# Designing a minibinder against a Sphingomonadales phenylacetic acid degradation protein

Target sequence: MRDQMADKIDLATFNFGQRGHTDELGLRFVAQGDDWAELAFDYDPKLAMNSDIGILASGPIISLIDTVSGAAIIARNNRFRPMATLDLRIDYMRAATPGRSINARATCYRVARNIAFVRCEAHDGDPDDPVASAMASFFFTAD

Starting 64-residue binder: MSDEDDPLYSLRAVGYGPGGPPFEVEDQLSMEEVDKIIDRFLRAAEKGGSSPVTITVQIRRILR

Computed backbone of the complex, before any changes:
Amino acid sequence: MRDQMADKIDLATFNFGQRGHTDELGLRFVAQGDDWAELAFDYDPKLAMNSDIGILASGPIISLIDTVSGAAIIARNNRFRPMATLDLRIDYMRAATPGRSINARATCYRVARNIAFVRCEAHDGDPDDPVASAMASFFFTAD
Amino acid sequence: MSDEDDPLYSLRAVGYGPGGPPFEVEDQLSMEEVDKIIDRFLRAAEKGGSSPVTITVQIRRILR
Repeated sequence: MRDQMADKIDLATFNFGQRGHTDELGLRFVAQGDDWAELAFDYDPKLAMNSDIGILASGPIISLIDTVSGAAIIARNNRFRPMATLDLRIDYMRAATPGRSINARATCYRVARNIAFVRCEAHDGDPDDPVASAMASFFFTAD
Repeated sequence: MSDEDDPLYSLRAVGYGPGGPPFEVEDQLSMEEVDKIIDRFLRAAEKGGSSPVTITVQIRRILR
């Protein structure tokens, strides 16, 4: 088991803040398993829809979901393959509580030849009370 | 040729709340435009009341 862990891709070394709007989130690695990953970002008033109430905008949450879903696929494949989001369905069940960090965990539950399938939930402190739930598919653009 | 434009998306958004479901379908959107539309949706849902409003968003990449 230790030898297998030494061979496992280490998502903590990835730079998840490379892309435009995601660069300002400060995405941080939380954890990974064999077919899942968890990322988070901290609350920043700059990420709010309006400054008066402080409710987070959708962009940060979507970016978190998309990024952690890709991370889960990398974890399951135990290697990086170039990929792109094909379809992303998100159910927003409530607004996130202002001031709280957002965590998301995604699980890659199936990989076909060119498509990976992921489920994801995001929460603001209690994983049993998610803010958003998502299902996604990604296609691989190269081997 | 090799420097194609940024990826484009189609968006379908449906909300459920007071006054009936809001609905929006848009095409040829950048991700930034997708974010703005979803924000408008969430902001309208928040203003509409204190009841939870479920918003289902489907975002699909347009393949060339």

All structures and binding changes described here are computational predictions, not measurements.

## Trial 1: V53Q/Q58Y/R61K

Relative to the starting binder, V53Q/Q58Y/R61K is predicted to weaken the association. All three mutations lie in binder strand 3, which pairs with a target strand. Originally, V53 grazes target Y92 and M93, Q58 hydrogen-bonds to target D87, and R61 packs against target L86. The variant has no reliable pose, so I cannot single out a cause.

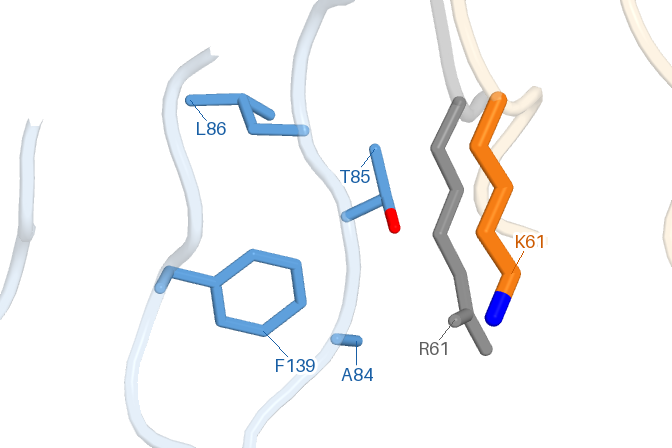
R61K near target A84, T85, L86 and F139, with the old side chain gray, the new one orange and target residues blue. Each close-up shows one of several predicted models, with close polar atoms joined by dashes; the text follows the consensus of the predictions, so the two can differ.

## Trial 2: R43W/I55D/I59E

The R43W/I55D/I59E variant loses much of its predicted affinity. In the parent sequence, R43 of helix 1 hydrogen-bonds to the backbone of target M49, while strand residues I55 and I59 pair with target Y92 and L88. The variant cannot be placed with confidence. Carboxylates facing these largely nonpolar partners could be costly, as could losing the arginine.

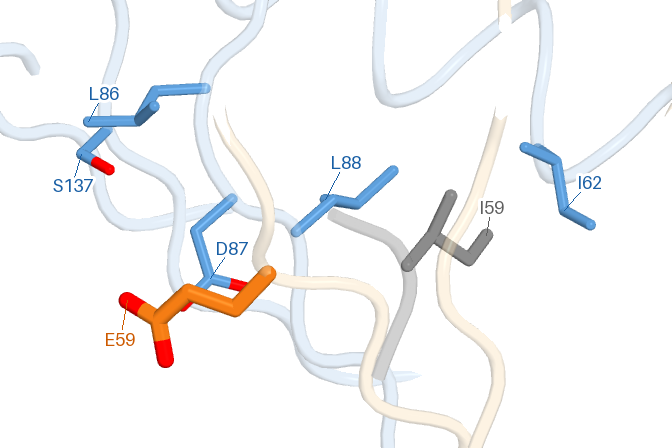
I59E, laid onto the earlier design's pose, near target I62, L86 and L88.

## Trial 3: L63N

Versus the parent sequence, L63N is probably the weaker binder. L63 sits in the loop after strand 3 and rests against target L86 and F139. No dependable pose emerges with asparagine, but a small polar amide is plausibly a poor cover for this hydrophobic patch.

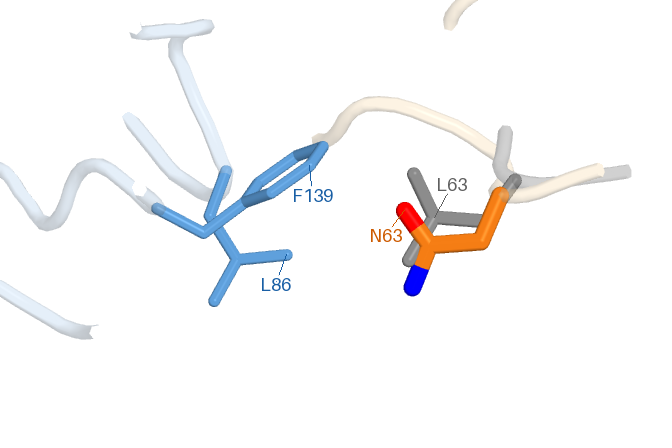
L63N beside target L86 and F139.

## Trial 4: D35S/D39M/L42I

D35S/D39M/L42I weakens the modelled association. Along helix 1 of the parent, D35 lies against target G59, D39 hydrogen-bonds to the backbone and side chain of target S58, and L42 packs on target M49 and Y92. Methionine cannot reproduce the aspartate's bonding, which I suspect matters, though the variant's pose is uncertain and the mutations are not separated.

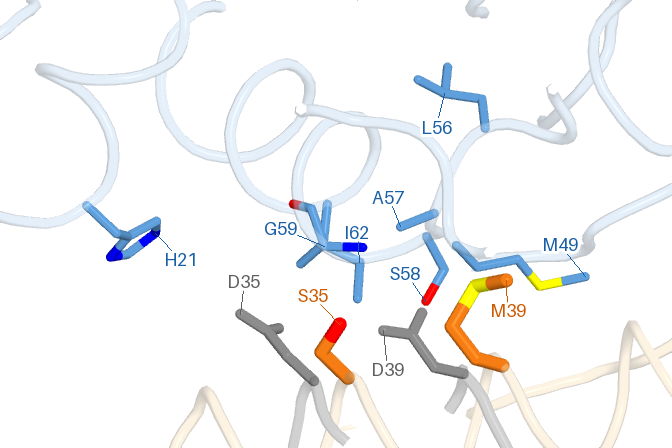
D39M and D35S near target M49, A57, S58 and G59.

## Trial 5: E46I

The E46I variant gains predicted affinity and becomes the parent sequence. The glutamate in helix 1 already lies against target I55; isoleucine keeps that contact and adds target A95. Both partners are nonpolar, so the gain likely comes from replacing a charge with a side chain that is cheap to bury.

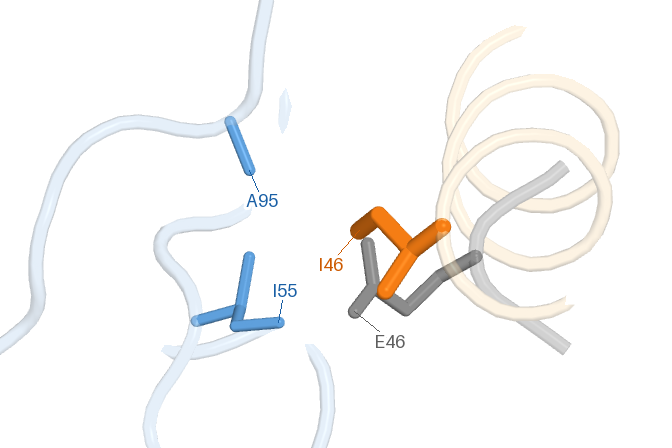
E46I beside target I55 and A95.

## Trial 6: G15L/L42M/I55L

Versus the parent sequence, G15L/L42M/I55L is probably the stronger binder, and it is carried forward. Position 15, in strand 1, has no persistent target contact either way. M42 retains the leucine's packing on target M49 and Y92 but not S58, and L55 preserves both pairing and packing with target Y92. Binder R43 also picks up a hydrogen bond to the backbone of target M49. Flexible methionine may fit better, but the credit belongs to the set.

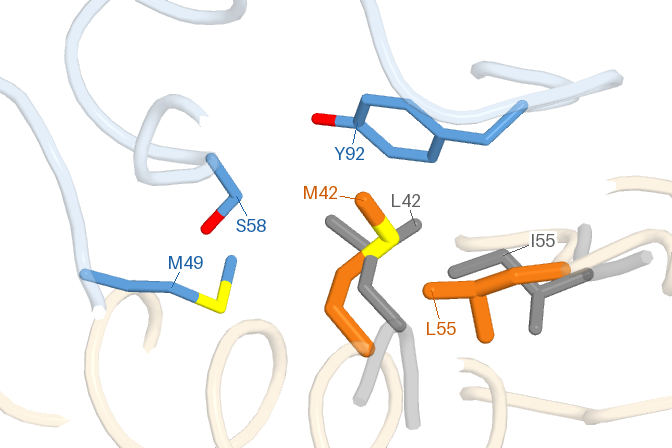
L42M and I55L near target M49, S58 and Y92.

## Trial 7: M1S/S2L/A45F

M1S/S2L/A45F strengthens the predicted association and gives the next parent sequence. None of the old residues engages the target consistently. Now F45 extends from helix 1 onto target Y92, M93 and R94, where a broad ring can bury surface beyond alanine's reach. At the binder's N-terminus, S1 hydrogen-bonds to target T85, and L2 contacts target D66 and T85. Either region could supply the gain.

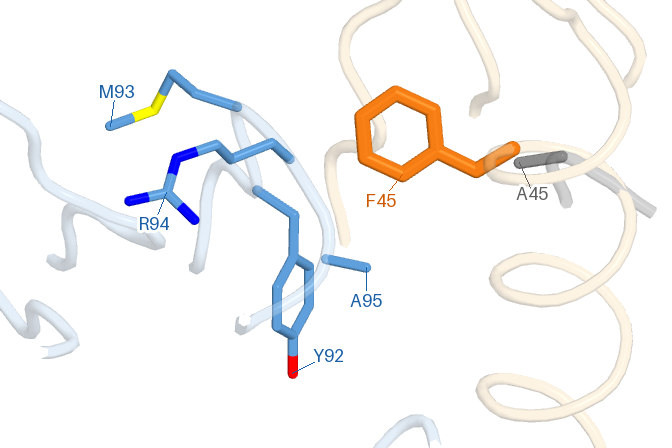
A45F against target Y92, M93, R94 and A95.

## Trial 8: V25D/M42L/Q58R

The V25D/M42L/Q58R variant loses computed affinity. R58 turns a hydrogen bond with target D87 into a salt bridge, but leucine at 42 keeps only target M49, letting go of Y92. Position 25, in strand 2, stays off the interface, although aspartate there might disturb the binder's sheet. Whatever the cause, the new salt bridge does not secure a net gain.

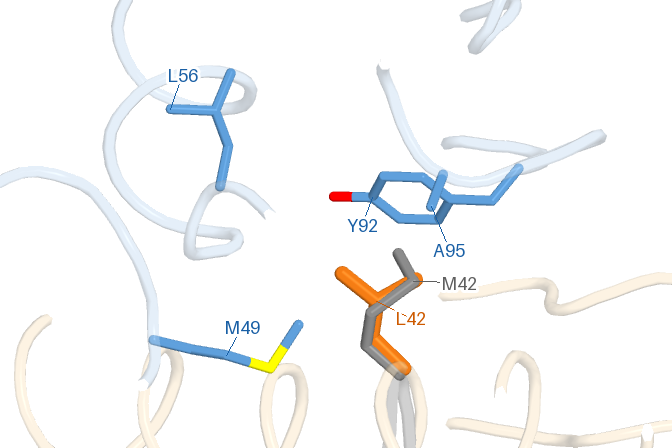
M42L near target M49, L56, Y92 and A95.

## Trial 9: V57Y/Q58K

Against the parent sequence, V57Y/Q58K is probably a far weaker binder. Y57 retains valine's backbone pairing and packing with target I90, adds contacts with target I62 and Y92, and hydrogen-bonds to the latter. K58 touches target D87 without the glutamine's hydrogen bond. The extra contacts may reflect a ring crowded into a space better suited to valine, though the lysine could also contribute.

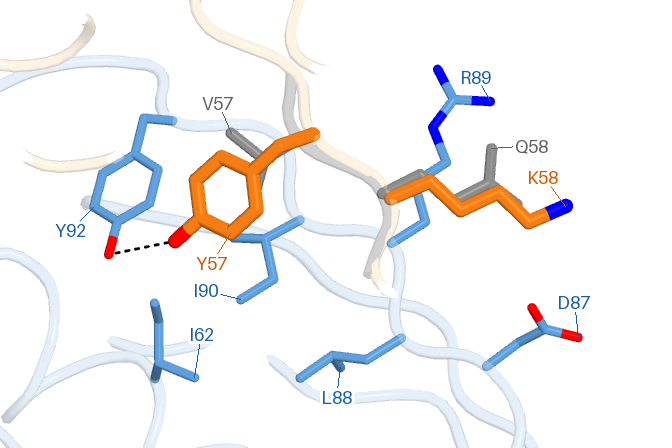
V57Y and Q58K near target I62, D87, I90 and Y92.

## Trial 10: I59R

I59R sharply weakens the predicted association. Arginine keeps the backbone pairing with target L88 but loses isoleucine's packing on target I62, and the pose shifts. Despite some new helix contacts, binder D39 loses its hydrogen bonds to target S58, and binder M42 leaves target M49. I infer that this nonpolar site resists a long, charged side chain.

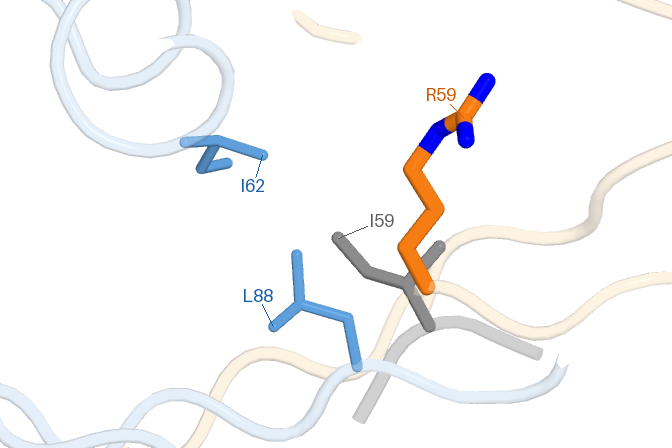
I59R beside target I62 and L88.

## Trial 11: I38V/Q58E

The I38V/Q58E variant gains modelled affinity and becomes the parent sequence. In helix 1, V38 keeps the contact with target S58 and adds I62, while binder M31 now meets target H21. E58 trades a hydrogen bond for a like charge near target D87, which ought to be unfavorable. Better seating of the helix may outweigh that, but neither mutation is tested alone.

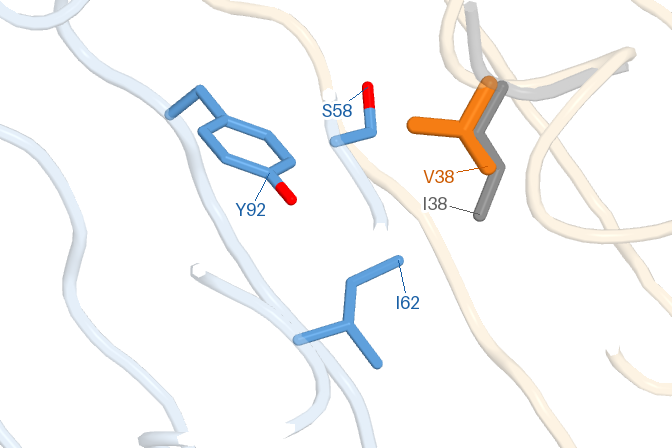
I38V near target S58, I62 and Y92.

## Trial 12: R61Y

Versus the parent sequence, R61Y is probably much the weaker binder. At the end of strand 3, arginine lies across target A84, T85, L86 and F139. Tyrosine preserves the backbone pairing but packs only on target L86. Arginine's long, flexible chain seems to follow this surface in a way a rigid ring cannot.

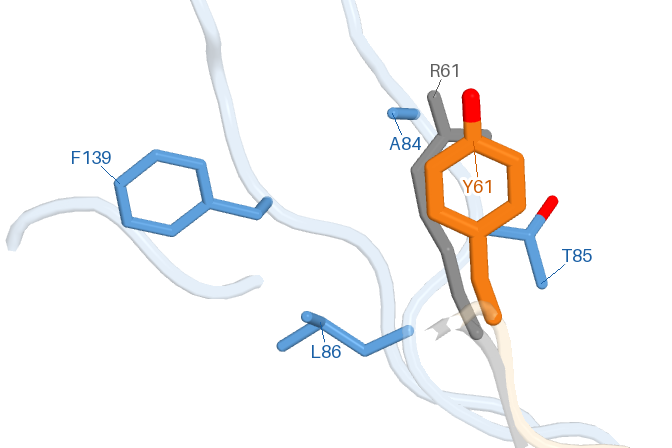
R61Y near target A84, T85, L86 and F139.

## Trial 13: K36A/V53A

K36A/V53A weakens the computed association. Position 36, in helix 1, has no lasting target contact before or after. V53 brushes target Y92 and M93, whereas alanine brushes only M93, and neighboring binder T54 loses its packing on target D91. The start of strand 3 may be loosening.

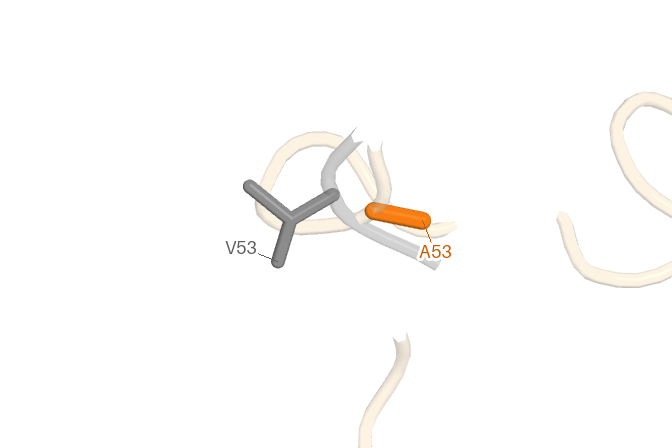
V53A, with no target residue close enough to draw.

## Trial 14: V53A

The V53A variant also loses predicted affinity, so K36A is not needed for a decline. Binder T54 again leaves target D91, and binder M31 leaves target H21, although binder L2 finds target T141. Since valine hardly touches the target, its value may lie in the preference of β-branched residues for a strand conformation.

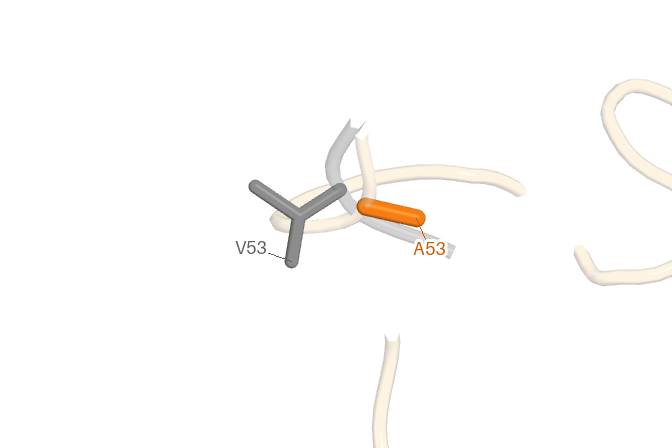
V53A alone, with no target residue within drawing range.

## Trial 15: L55Y/V57W/E58H

Compared with the parent sequence, L55Y/V57W/E58H probably binds far more weakly. L55 and V57 both pack on target Y92 in the parent, and E58 sits near target D87. The variant yields no trustworthy pose. Histidine removes a like charge, but two large rings on one face of the strand may prevent pairing.

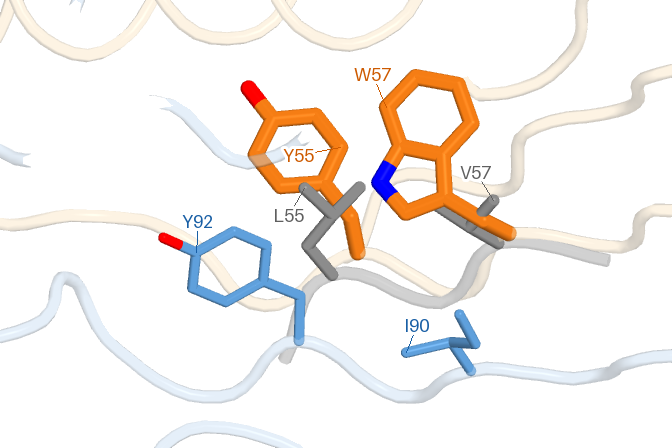
V57W and L55Y near target I90 and Y92.

## Trial 16: V57W

V57W by itself greatly weakens the predicted association. Valine pairs with target I90 and tucks against target Y92; with tryptophan, the binder's placement is unresolved. This mutation could account for the previous result alone, and together with the Y57 variant it suggests there is little room here.

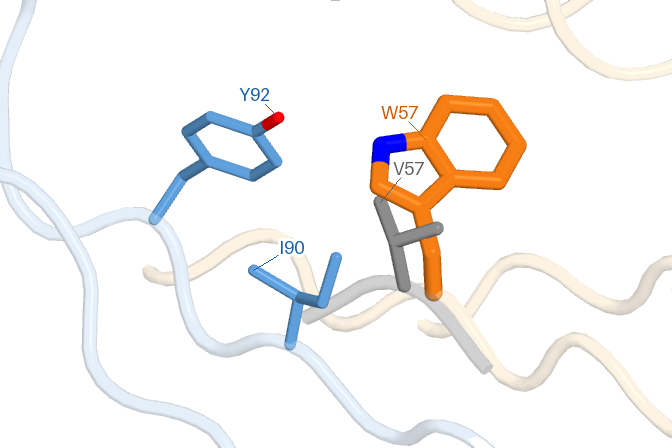
V57W beside target I90 and Y92.

## Trial 17: V14T

The V14T variant roughly keeps its predicted affinity, and the parent sequence is retained. Neither residue at this strand 1 position holds a target contact, and the two have similar shapes. Elsewhere, binder I59 gains packing on target L88 while binder M31 loses target H21, with no evident net effect.

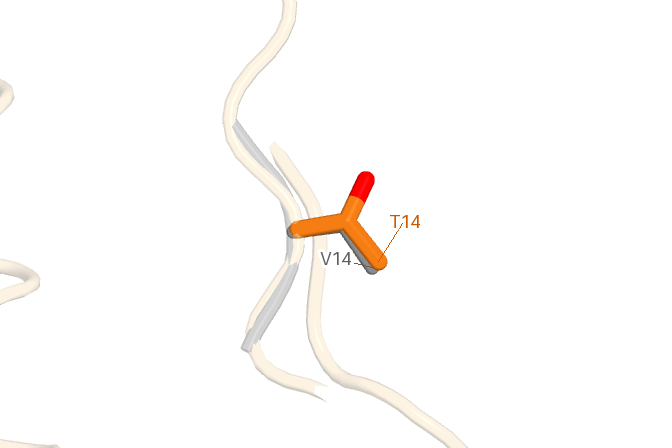
V14T, with no target residue near enough to show.

## Trial 18: R43Q/I46R/T56D

Versus the parent sequence, R43Q/I46R/T56D is probably a much poorer binder. In the parent, R43 packs on target M49, I46 covers target I55 and A95, and strand residue T56 touches target R89 and hydrogen-bonds to target D91. No convincing pose is found for the variant. Returning a charge to position 46 and placing a carboxylate beside target D91 are both plausible liabilities.

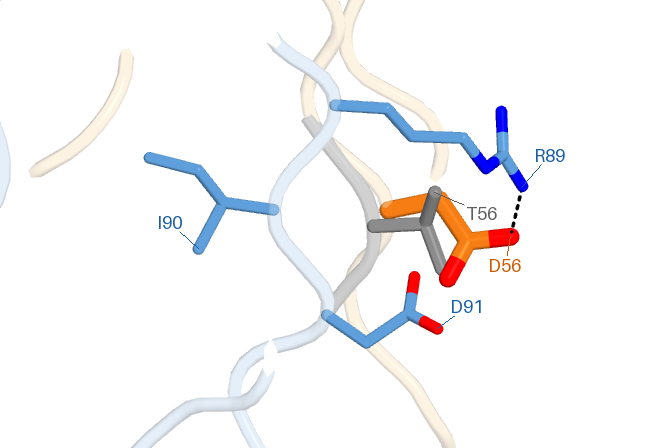
T56D near target R89, I90 and D91.

## Trial 19: D5P/G17L

D5P/G17L weakens the modelled association. Both positions are in binder loops and lack stable target contacts before and after, yet binder M31 and T54 lose their packing on target H21 and D91, respectively. Adding proline and removing glycine restrict the backbone, so the effect may be indirect; the contacts do not settle it.

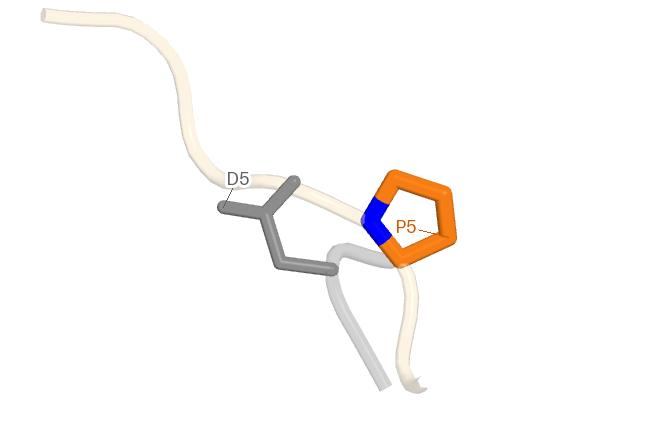
D5P, with no target residue close enough to draw.

## The final design and what the target wants

The best design comes from trial 11 and carries M1S/S2L/G15L/I38V/L42M/A45F/E46I/I55L/Q58E. It is predicted to bind far better than the starting sequence, with a confidently modelled interface.

Final sequence: SLDEDDPLYSLRAVLYGPGGPPFEVEDQLSMEEVDKIVDRFMRAFIKGGSSPVTLTVEIRRILR

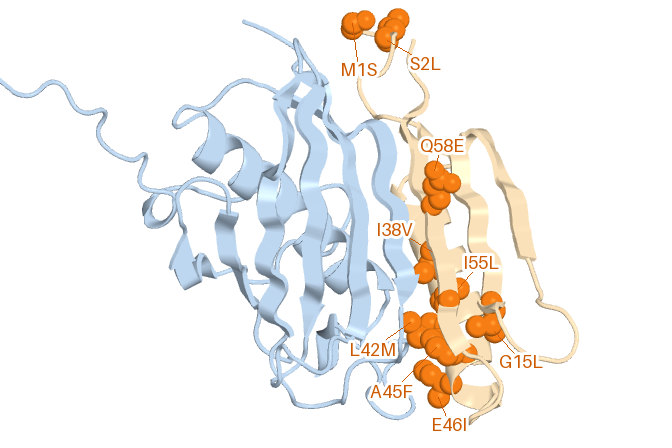
The final complex, with the target pale blue, the binder pale orange and side chains that differ from the start as orange spheres.

The predictions favor a binder strand whose positions 55, 57, 59 and 61 pair with target Y92, I90, L88 and L86. Its side chains are best kept aliphatic at 55, compact at 57 and nonpolar at 59, with valine at 53 leading in. At the far end, R61 and hydrophobic L63 cover target L86 and F139. On the strand's polar face, T56 bonds to target D91 and R60 forms a salt bridge with target D87; the preference at 58 remains unresolved.

On helix 1, the predictions favor nonpolar residues: V38 against target S58 and I62, M42 against target M49 and Y92, F45 over target Y92 to R94, and I46 against target I55 and A95. Only I46 is shown to help on its own. Binder D35 and D39 add hydrogen bonds to target H21 and S58, respectively, while the N-terminal contacts do not persist in the final model.

The computed results argue against large rings at binder position 57, charge at 46 or 59, tyrosine at 61, asparagine at 63 and alanine at 53.